Minibinder design against a Cupriavidus PAAR domain-containing protein

The starting design is a helical minibinder of 68 residues, set against the loops of a PAAR domain-containing protein from Cupriavidus. All structures and outcomes here are computed rather than measured, and real binding may differ.

Target sequence, possibly one domain of the protein: MKSPIRLGDALEYGGQVTSASPTMKFMSRPLARKGDSALCARHGSTTIAEGNGAFPDQDGRPVAMHHHRCACGCRLISSLQNVHIA

Starting design: SSVAEIAYELFQKMLRYMEEGRSLRELLREFEELLESTDNPELREALEWMISMIKAAIEANGEDDEDD

Computed backbone of the complex, before any changes:
């Protein structure tokens, strides 16, 4: 089961997603897409490199999902992966 | 259950329908009905996004054999 990545979601070694869709939200937080920026605690500034093509933004950029990778190689961790944490 | 749990389960249902090639028009109808019956603004927002994604997937499939 996979969950979407949203603004502020973590990277696996620390850091967070720093940009997201201007229009798409899920549970009050903007959805992050392939090409959005992130800050990796290990590698510094990076971008999201993967997305799910079933979920395009208006400009065709697909929404990123749990464990999709950034350009630096680190995985994204969705805050929605465990609904009991909310 | 929390609103987050509901939204998560609906999202997973949408993913299963897409992966299994199940009727997206049936799912669209179900989600539109849920949107009409739901007062919670966060759940409404999630449903609106998911509905737009289902519609995009239907369009991407092209010449589906369906009646609107």
């Amino acid at each position: 089961m996979k969950s979407p990545i949203r603004l502020g979601d973590a990277l696996e070694y620390g850091g967070q997603v720093t940009s997201a869709s201007p229009t798409m939200k899920f549970m009050s937080r903007p959805l992050a897409r392939k090409g959005d920026s992130a800050l990796c605690a290990r590698h510094g500034s990076t971008t999201i490199a993967e997305g799910n093509g079933a979920f395009p933004d208006q400009d065709g950029r697909p929404v990123a999902m749990h464990h999709h990778r950034c350009a630096c190689g680190c995985r994204l961790i969705s805050s929605l992966q465990n609904v009991h944490i909310a | 259950s929390s609103v987050a749990e509901i939204a998560y389960e609906l999202f997973q249902k949408m993913l299963r329908y897409m992966e299994e090639g199940r009727s997206l028009r049936e799912l669209l109808r179900e989600f539109e009905e849920l949107l009409e019956s739901t007062d919670n603004p966060e759940l409404r927002e999630a449903l609106e996004w998911m509905i737009s994604m289902i519609k995009a997937a239907i369009e991407a499939n092209g010449e589906d054999d369906e009646d609107d």

Binder helices 1 and 3 face the target. From helix 1, Phe11 lies against target Pro4, Phe26, Phe55 and Met65, while Met14, Leu15 and Met18 gather around target Phe55. Binder Gln12 hydrogen bonds to the backbone of target Lys2. From helix 3, Ala46, Trp49 and Met50 meet target Phe26, and Glu42 and Glu45 hydrogen bond to target Ser28.

Step 1 is E5M with F11M. Predicted outcome: a binder likely far looser than the start. Binder Glu5 originally rests on target Val83, and Phe11 sits among the target's aromatic rings. The variant has no reliable placement, so its contacts cannot be read. Losing the ring is a plausible cause, but the two changes are not separated.

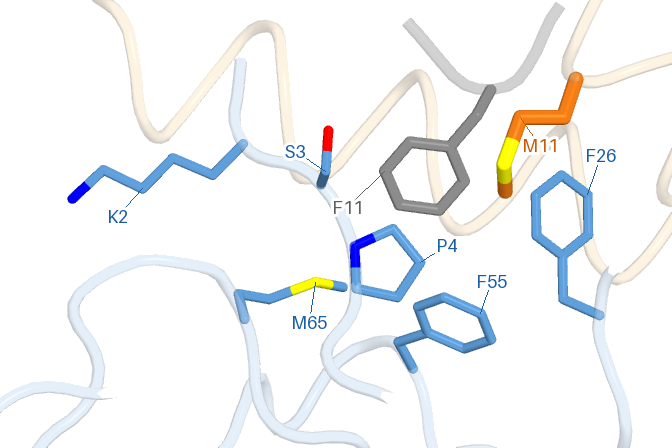
F11M near target Pro4, Phe26, Phe55 and Met65, with the old side chain gray, the new one orange and target residues blue. Each close-up shows one of several predicted models, with close polar atoms joined by dashes; some don't hold up in repeat predictions, and the text doesn't count them.

Step 2. Should W49E be adopted, the target is expected to be held more tightly. Binder Trp49 lies against target Met24, Phe26, Leu31 and Phe55. The glutamate keeps Phe26 and hydrogen bonds to the backbone of target Met27. The pose shifts: binder Glu42 loses its contacts, while Glu19 gains a salt bridge to target Lys2 and Tyr8 a hydrogen bond to target Ser3. The loop backbone may suit a hydrogen bond acceptor better than a bulky ring. This variant becomes the working design.

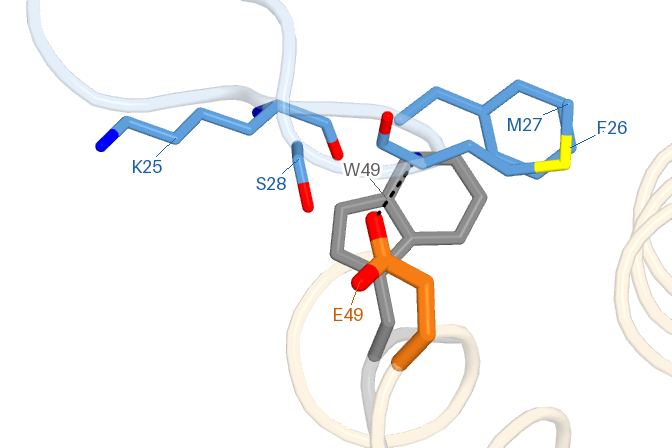
W49E beside target Lys25 to Ser28, with the old binder laid onto the new pose.

Step 3. Q12K renders the binder far less potent in predicted binding. The lysine still touches target Met1 but drops the hydrogen bond to the backbone of target Lys2, and binder Glu19 loses its salt bridge. A positive charge is probably unwelcome so near target Lys2 and the amino terminus. Gln12 stays.

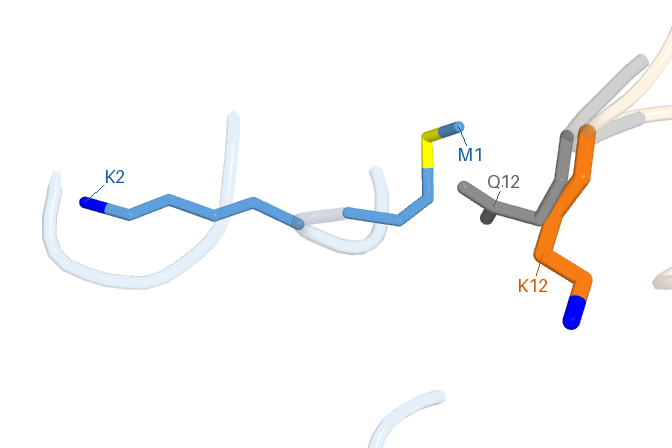
Q12K beside target Met1 and Lys2.

Step 4. Y8M with L43M appears to improve modelled binding. Binder Tyr8 contacts target Met1, Ser3, Val83 and His84, whereas Met8 settles against Leu80, Val83 and Ile85. A flexible nonpolar chain may fit this aliphatic patch well enough to offset the lost hydrogen bond. Binder position 43 has no lasting target contact in either form, though an effect through the fold is possible. Both changes are carried forward.

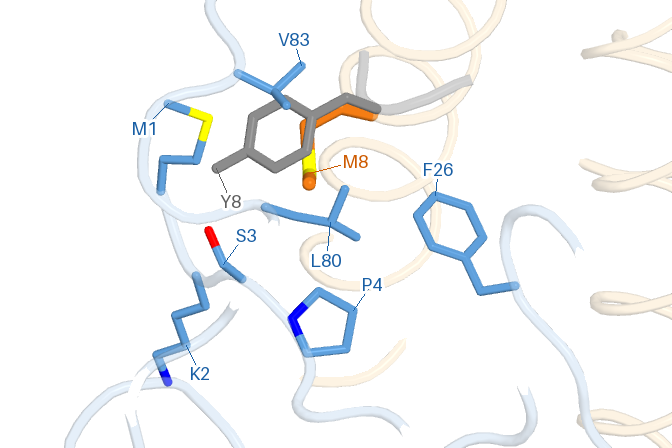
Y8M among target residues including Met1, Ser3, Leu80 and Val83.

Step 5 is A4P with E9R. Predicted outcome: binding likely on par with the working design. Binder Ala4 only grazes target Met27 and Val83, while proline rests on Met27. Binder position 9 lies against target Ile85 with either charge, which suggests that the contact relies on the side chain's carbon stem. Neither change is kept.

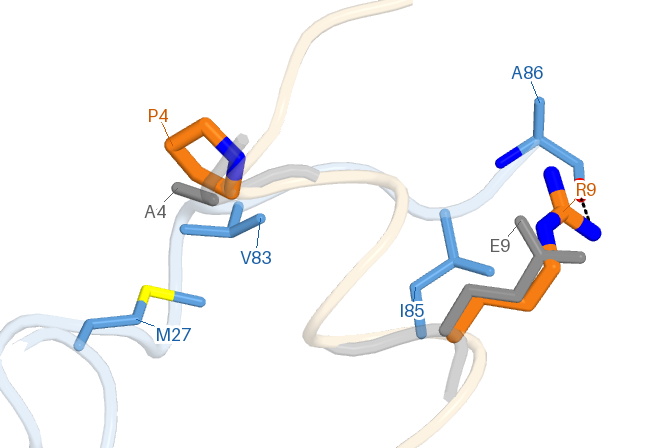
A4P and E9R with target Met27, Val83, Ile85 and Ala86.

Step 6. Should A4M and M18F be adopted, the predicted hold on the target weakens. Binder Met4 reaches target Met27, Leu80 and Val83, and Phe18 touches target Ala54 and Phe55 just as methionine does. Binder Ala60 loses target Asp57, but packing otherwise grows, so the contacts do not readily explain the result. The pair is set aside.

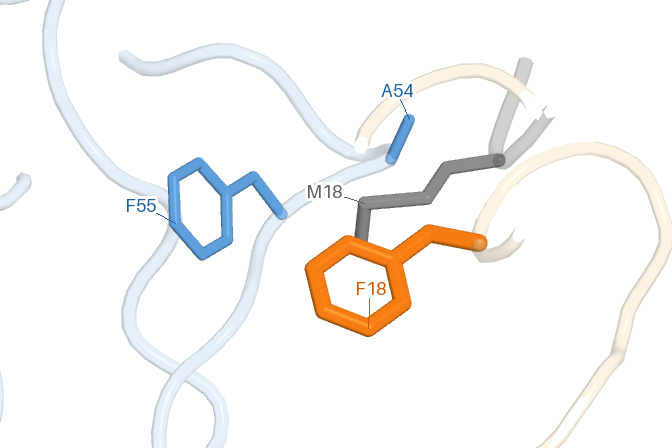
M18F against target Ala54 and Phe55.

Step 7. D39E leaves the binder neither more nor less potent in computed binding. This binder loop position keeps its negative charge and stays off the target. A new contact between binder Met53 and target Leu31 brings no evident benefit, and Asp39 remains.

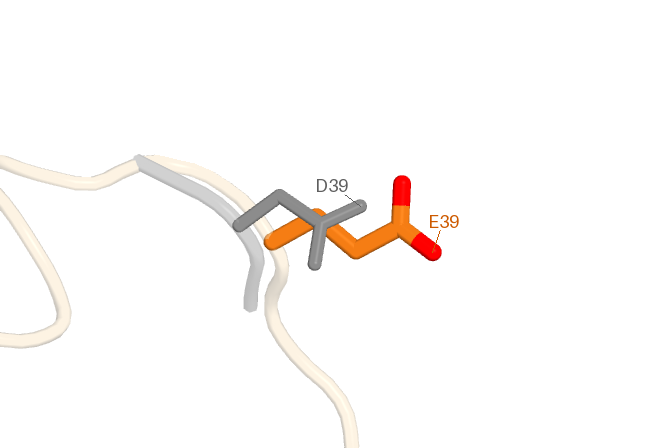
D39E, with no target residue close enough to draw.

Step 8. R22M appears to impair predicted binding. Neither side chain at this binder loop position holds a target contact. Elsewhere, binder Met8 and Phe11 gain packing and Ala60 loses target Asp57, which offers no clear explanation. Arg22 is retained.

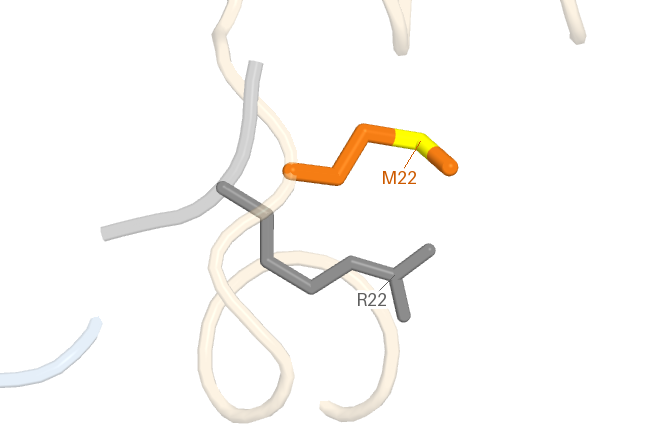
R22M, with the old binder laid onto the new pose and no target residue in range.

Step 9 combines V3D, L15V, E49R and N61T. Predicted outcome: a binder likely looser than the working design. Binder position 3 stays off the target, Val15 keeps target Phe55 and Met65, and Thr61 keeps target Pro56. Binder Arg49 gives up both target Phe26 and the bond to the Met27 backbone. Arginine cannot replace glutamate as an acceptor, a possible cause that this step does not isolate. All four are dropped.

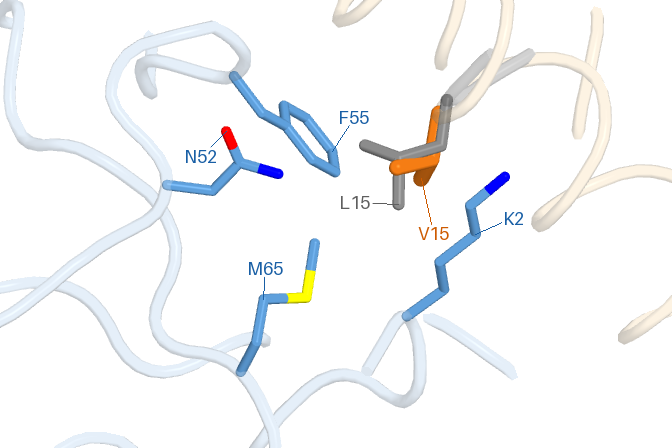
L15V with target Lys2, Asn52, Phe55 and Met65.

Step 10. Should V3Y, E5D, Q12K and E49Q be adopted, the target is expected to be held far more weakly. Binder Tyr3 gains target Met27, and position 5 remains at the fringe. Lys12 and Gln49 both lose their hydrogen bonds to the target backbone, and binder Glu19 loses its salt bridge. Q12K is damaging alone in step 3, so it probably contributes here. The working design stands.

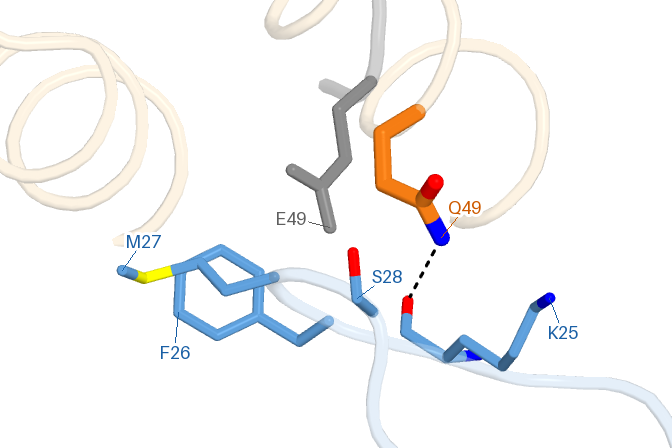
E49Q beside target Lys25, Phe26, Met27 and Ser28.

Step 11. Together, E9R, M50L, S52V and D64P render the binder far more potent in predicted binding. Binder Val52 meets target Met24, where serine has no stable contact. Leu50 keeps target Phe26, Arg9 keeps target Ile85, and Pro64 stays off the interface. Binder Met8 also gains target Phe26, while Leu15 loses target Met65. Better nonpolar cover of target Met24 and Phe26 is a reasonable reading, though no single change can take the credit. All four enter the working design.

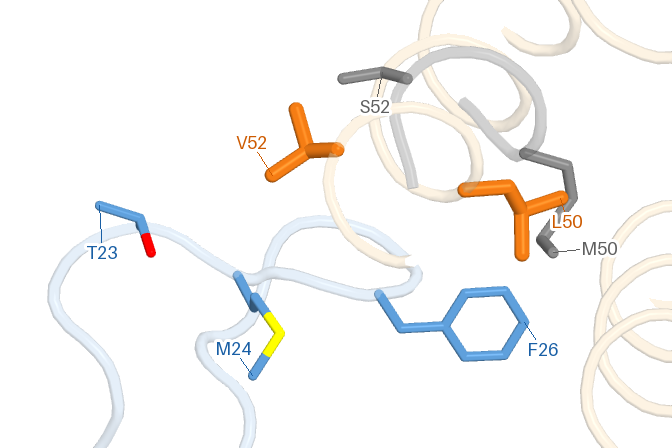
M50L and S52V with target Thr23, Met24 and Phe26.

Step 12 combines E45I, E49K, L50H and E59Q. Predicted outcome: binding likely far looser than in the working design. Binder Glu45 and Glu49 hydrogen bond to the target loop at Met27 and Ser28, and their replacements lose hold of it. His50 leaves target Phe26 for Phe55 and the Ala54 backbone, and position 59 loses its faint touch on target Gln58. The binder sits differently, perhaps because several helix 3 anchors go at once. None is kept.

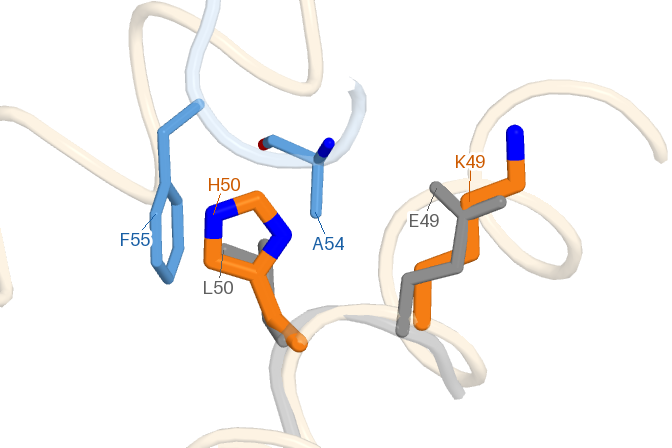
E49K and L50H with target Ala54 and Phe55, the old binder laid onto the new pose.

Step 13. A46V appears to have little effect on modelled binding. Binder Ala46 has no lasting target contact by now, and valine only brushes target Phe26. Contact with target Met27 passes from binder Ala4 to Ala7, and Val52 loses target Met24. The added bulk seems merely to redistribute packing, and Ala46 stays.

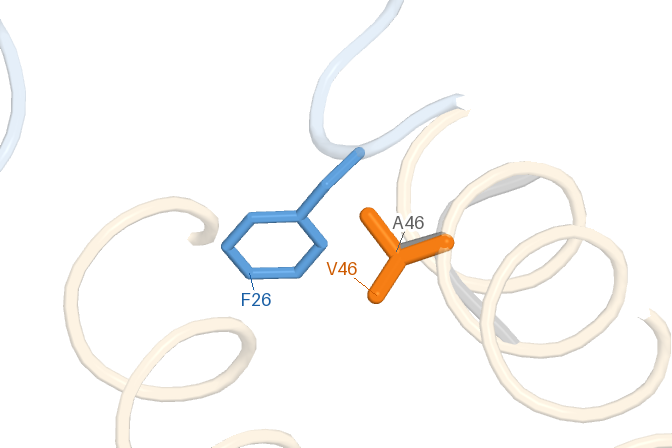
A46V near target Phe26.

Step 14. Should Q12W be adopted, the target is predicted to be held about as tightly. Like glutamine, tryptophan lies on target Met1 and hydrogen bonds to the Lys2 backbone, presumably through its ring NH. The site seems to have room for bulk without rewarding it. Gln12 is retained.

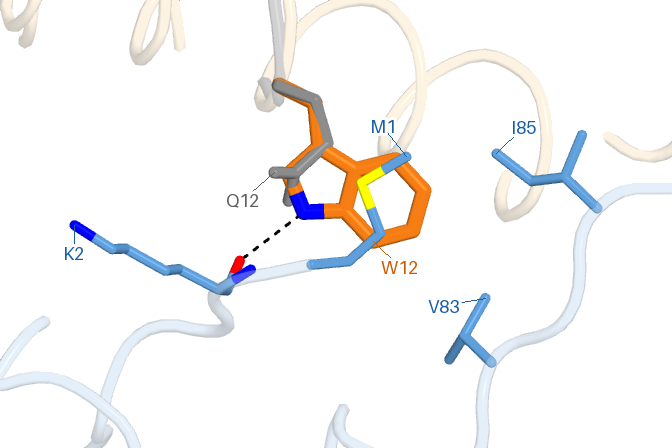
Q12W with target Met1, Lys2, Val83 and Ile85.

Step 15. R22M with E36R renders the binder far less potent in computed binding. Neither position engages the target before or after, yet binder Arg9 loses target Ile85, and Glu49 loses target Lys25 and its bond to the Ser28 backbone. The effect looks indirect, possibly through the binder's fold or charge distribution. R22M is also unfavorable alone in step 8. Both are dropped.

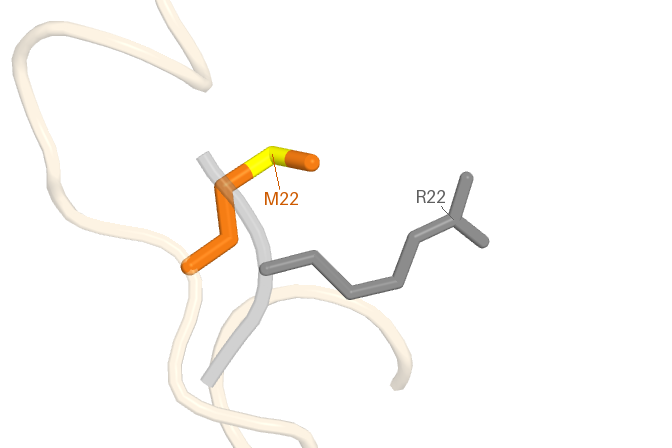
R22M, with no target residue near enough to show.

Step 16. L15E appears to impair predicted binding severely. Binder Leu15 lies against target Phe55, whereas glutamate touches target Met1 instead. Binder Gln12 also loses its hydrogen bond, and Val52 loses target Met24. A carboxylate is probably too costly to bury beside the aromatic ring. Leu15 stays.

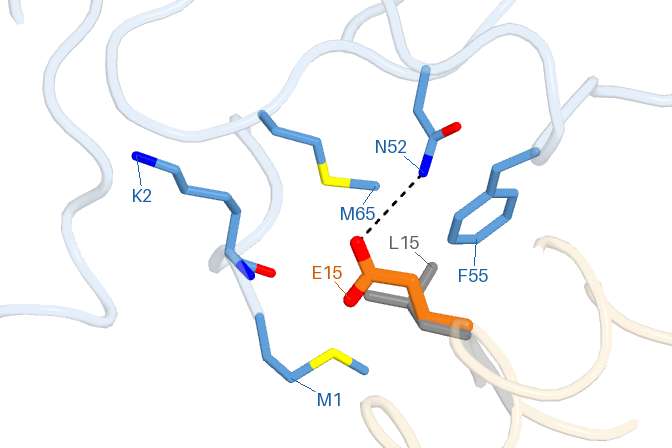
L15E with target Met1, Lys2, Asn52, Phe55 and Met65.

Step 17 is Q12E with A46V. Predicted outcome: binding likely on par with the working design. Binder Glu12 keeps target Met1, and Val46 again skims target Phe26. Both the hydrogen bond and the salt bridge to target Lys2 disappear, as in step 3, but without a net penalty. This points to lysine's positive charge as the likelier problem in that step. Neither change is adopted.

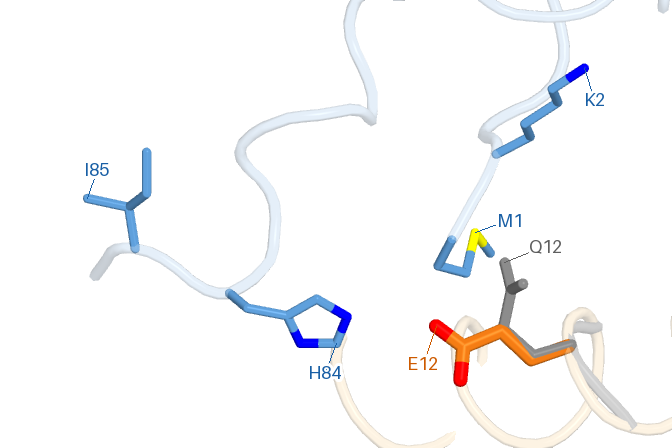
Q12E with target Met1, Lys2, His84 and Ile85.

The best design overall comes from step 11 and carries Y8M, E9R, L43M, W49E, M50L, S52V and D64P. Its interface is modelled with confidence, and it is predicted to bind far better than the start.

Final design: SSVAEIAMRLFQKMLRYMEEGRSLRELLREFEELLESTDNPEMREALEELIVMIKAAIEANGEPDEDD

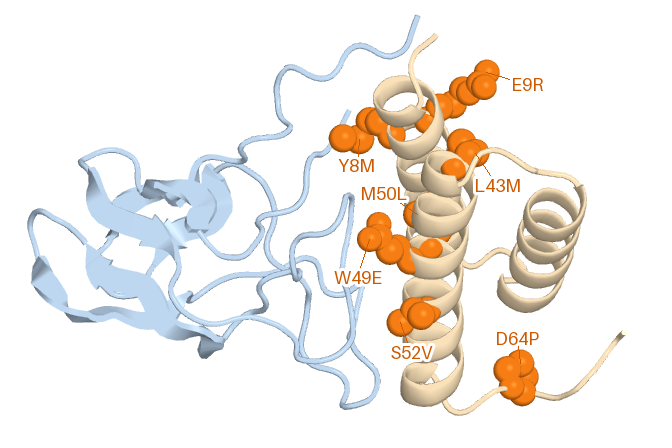
The final complex, with the target pale blue, the binder pale orange and side chains that differ from the start as orange spheres.

The predictions favor a nonpolar binder face over target Phe26 and Phe55, built from Phe11, Met14, Leu15 and Met18 on helix 1 and Leu50 and Met53 on helix 3. Binder Met8 extends it to target Leu80, Val83 and Ile85, and Val52 to target Met24, although each arrives alongside other changes. At the edges they favor acidic side chains: most clearly binder Glu49 on the backbone of target Met27 and Ser28, accompanied by Glu45 at target Ser28 and Glu19 at target Lys2. Binder position 12 tolerates glutamine, tryptophan or glutamate.

The predictions disfavor lysine at binder position 12, glutamate at 15 and methionine at 22, even though that last position lies off the interface. Every combination that replaces binder Phe11 or Glu49 also fares worse, and extra contacts alone do not ensure tighter predicted binding.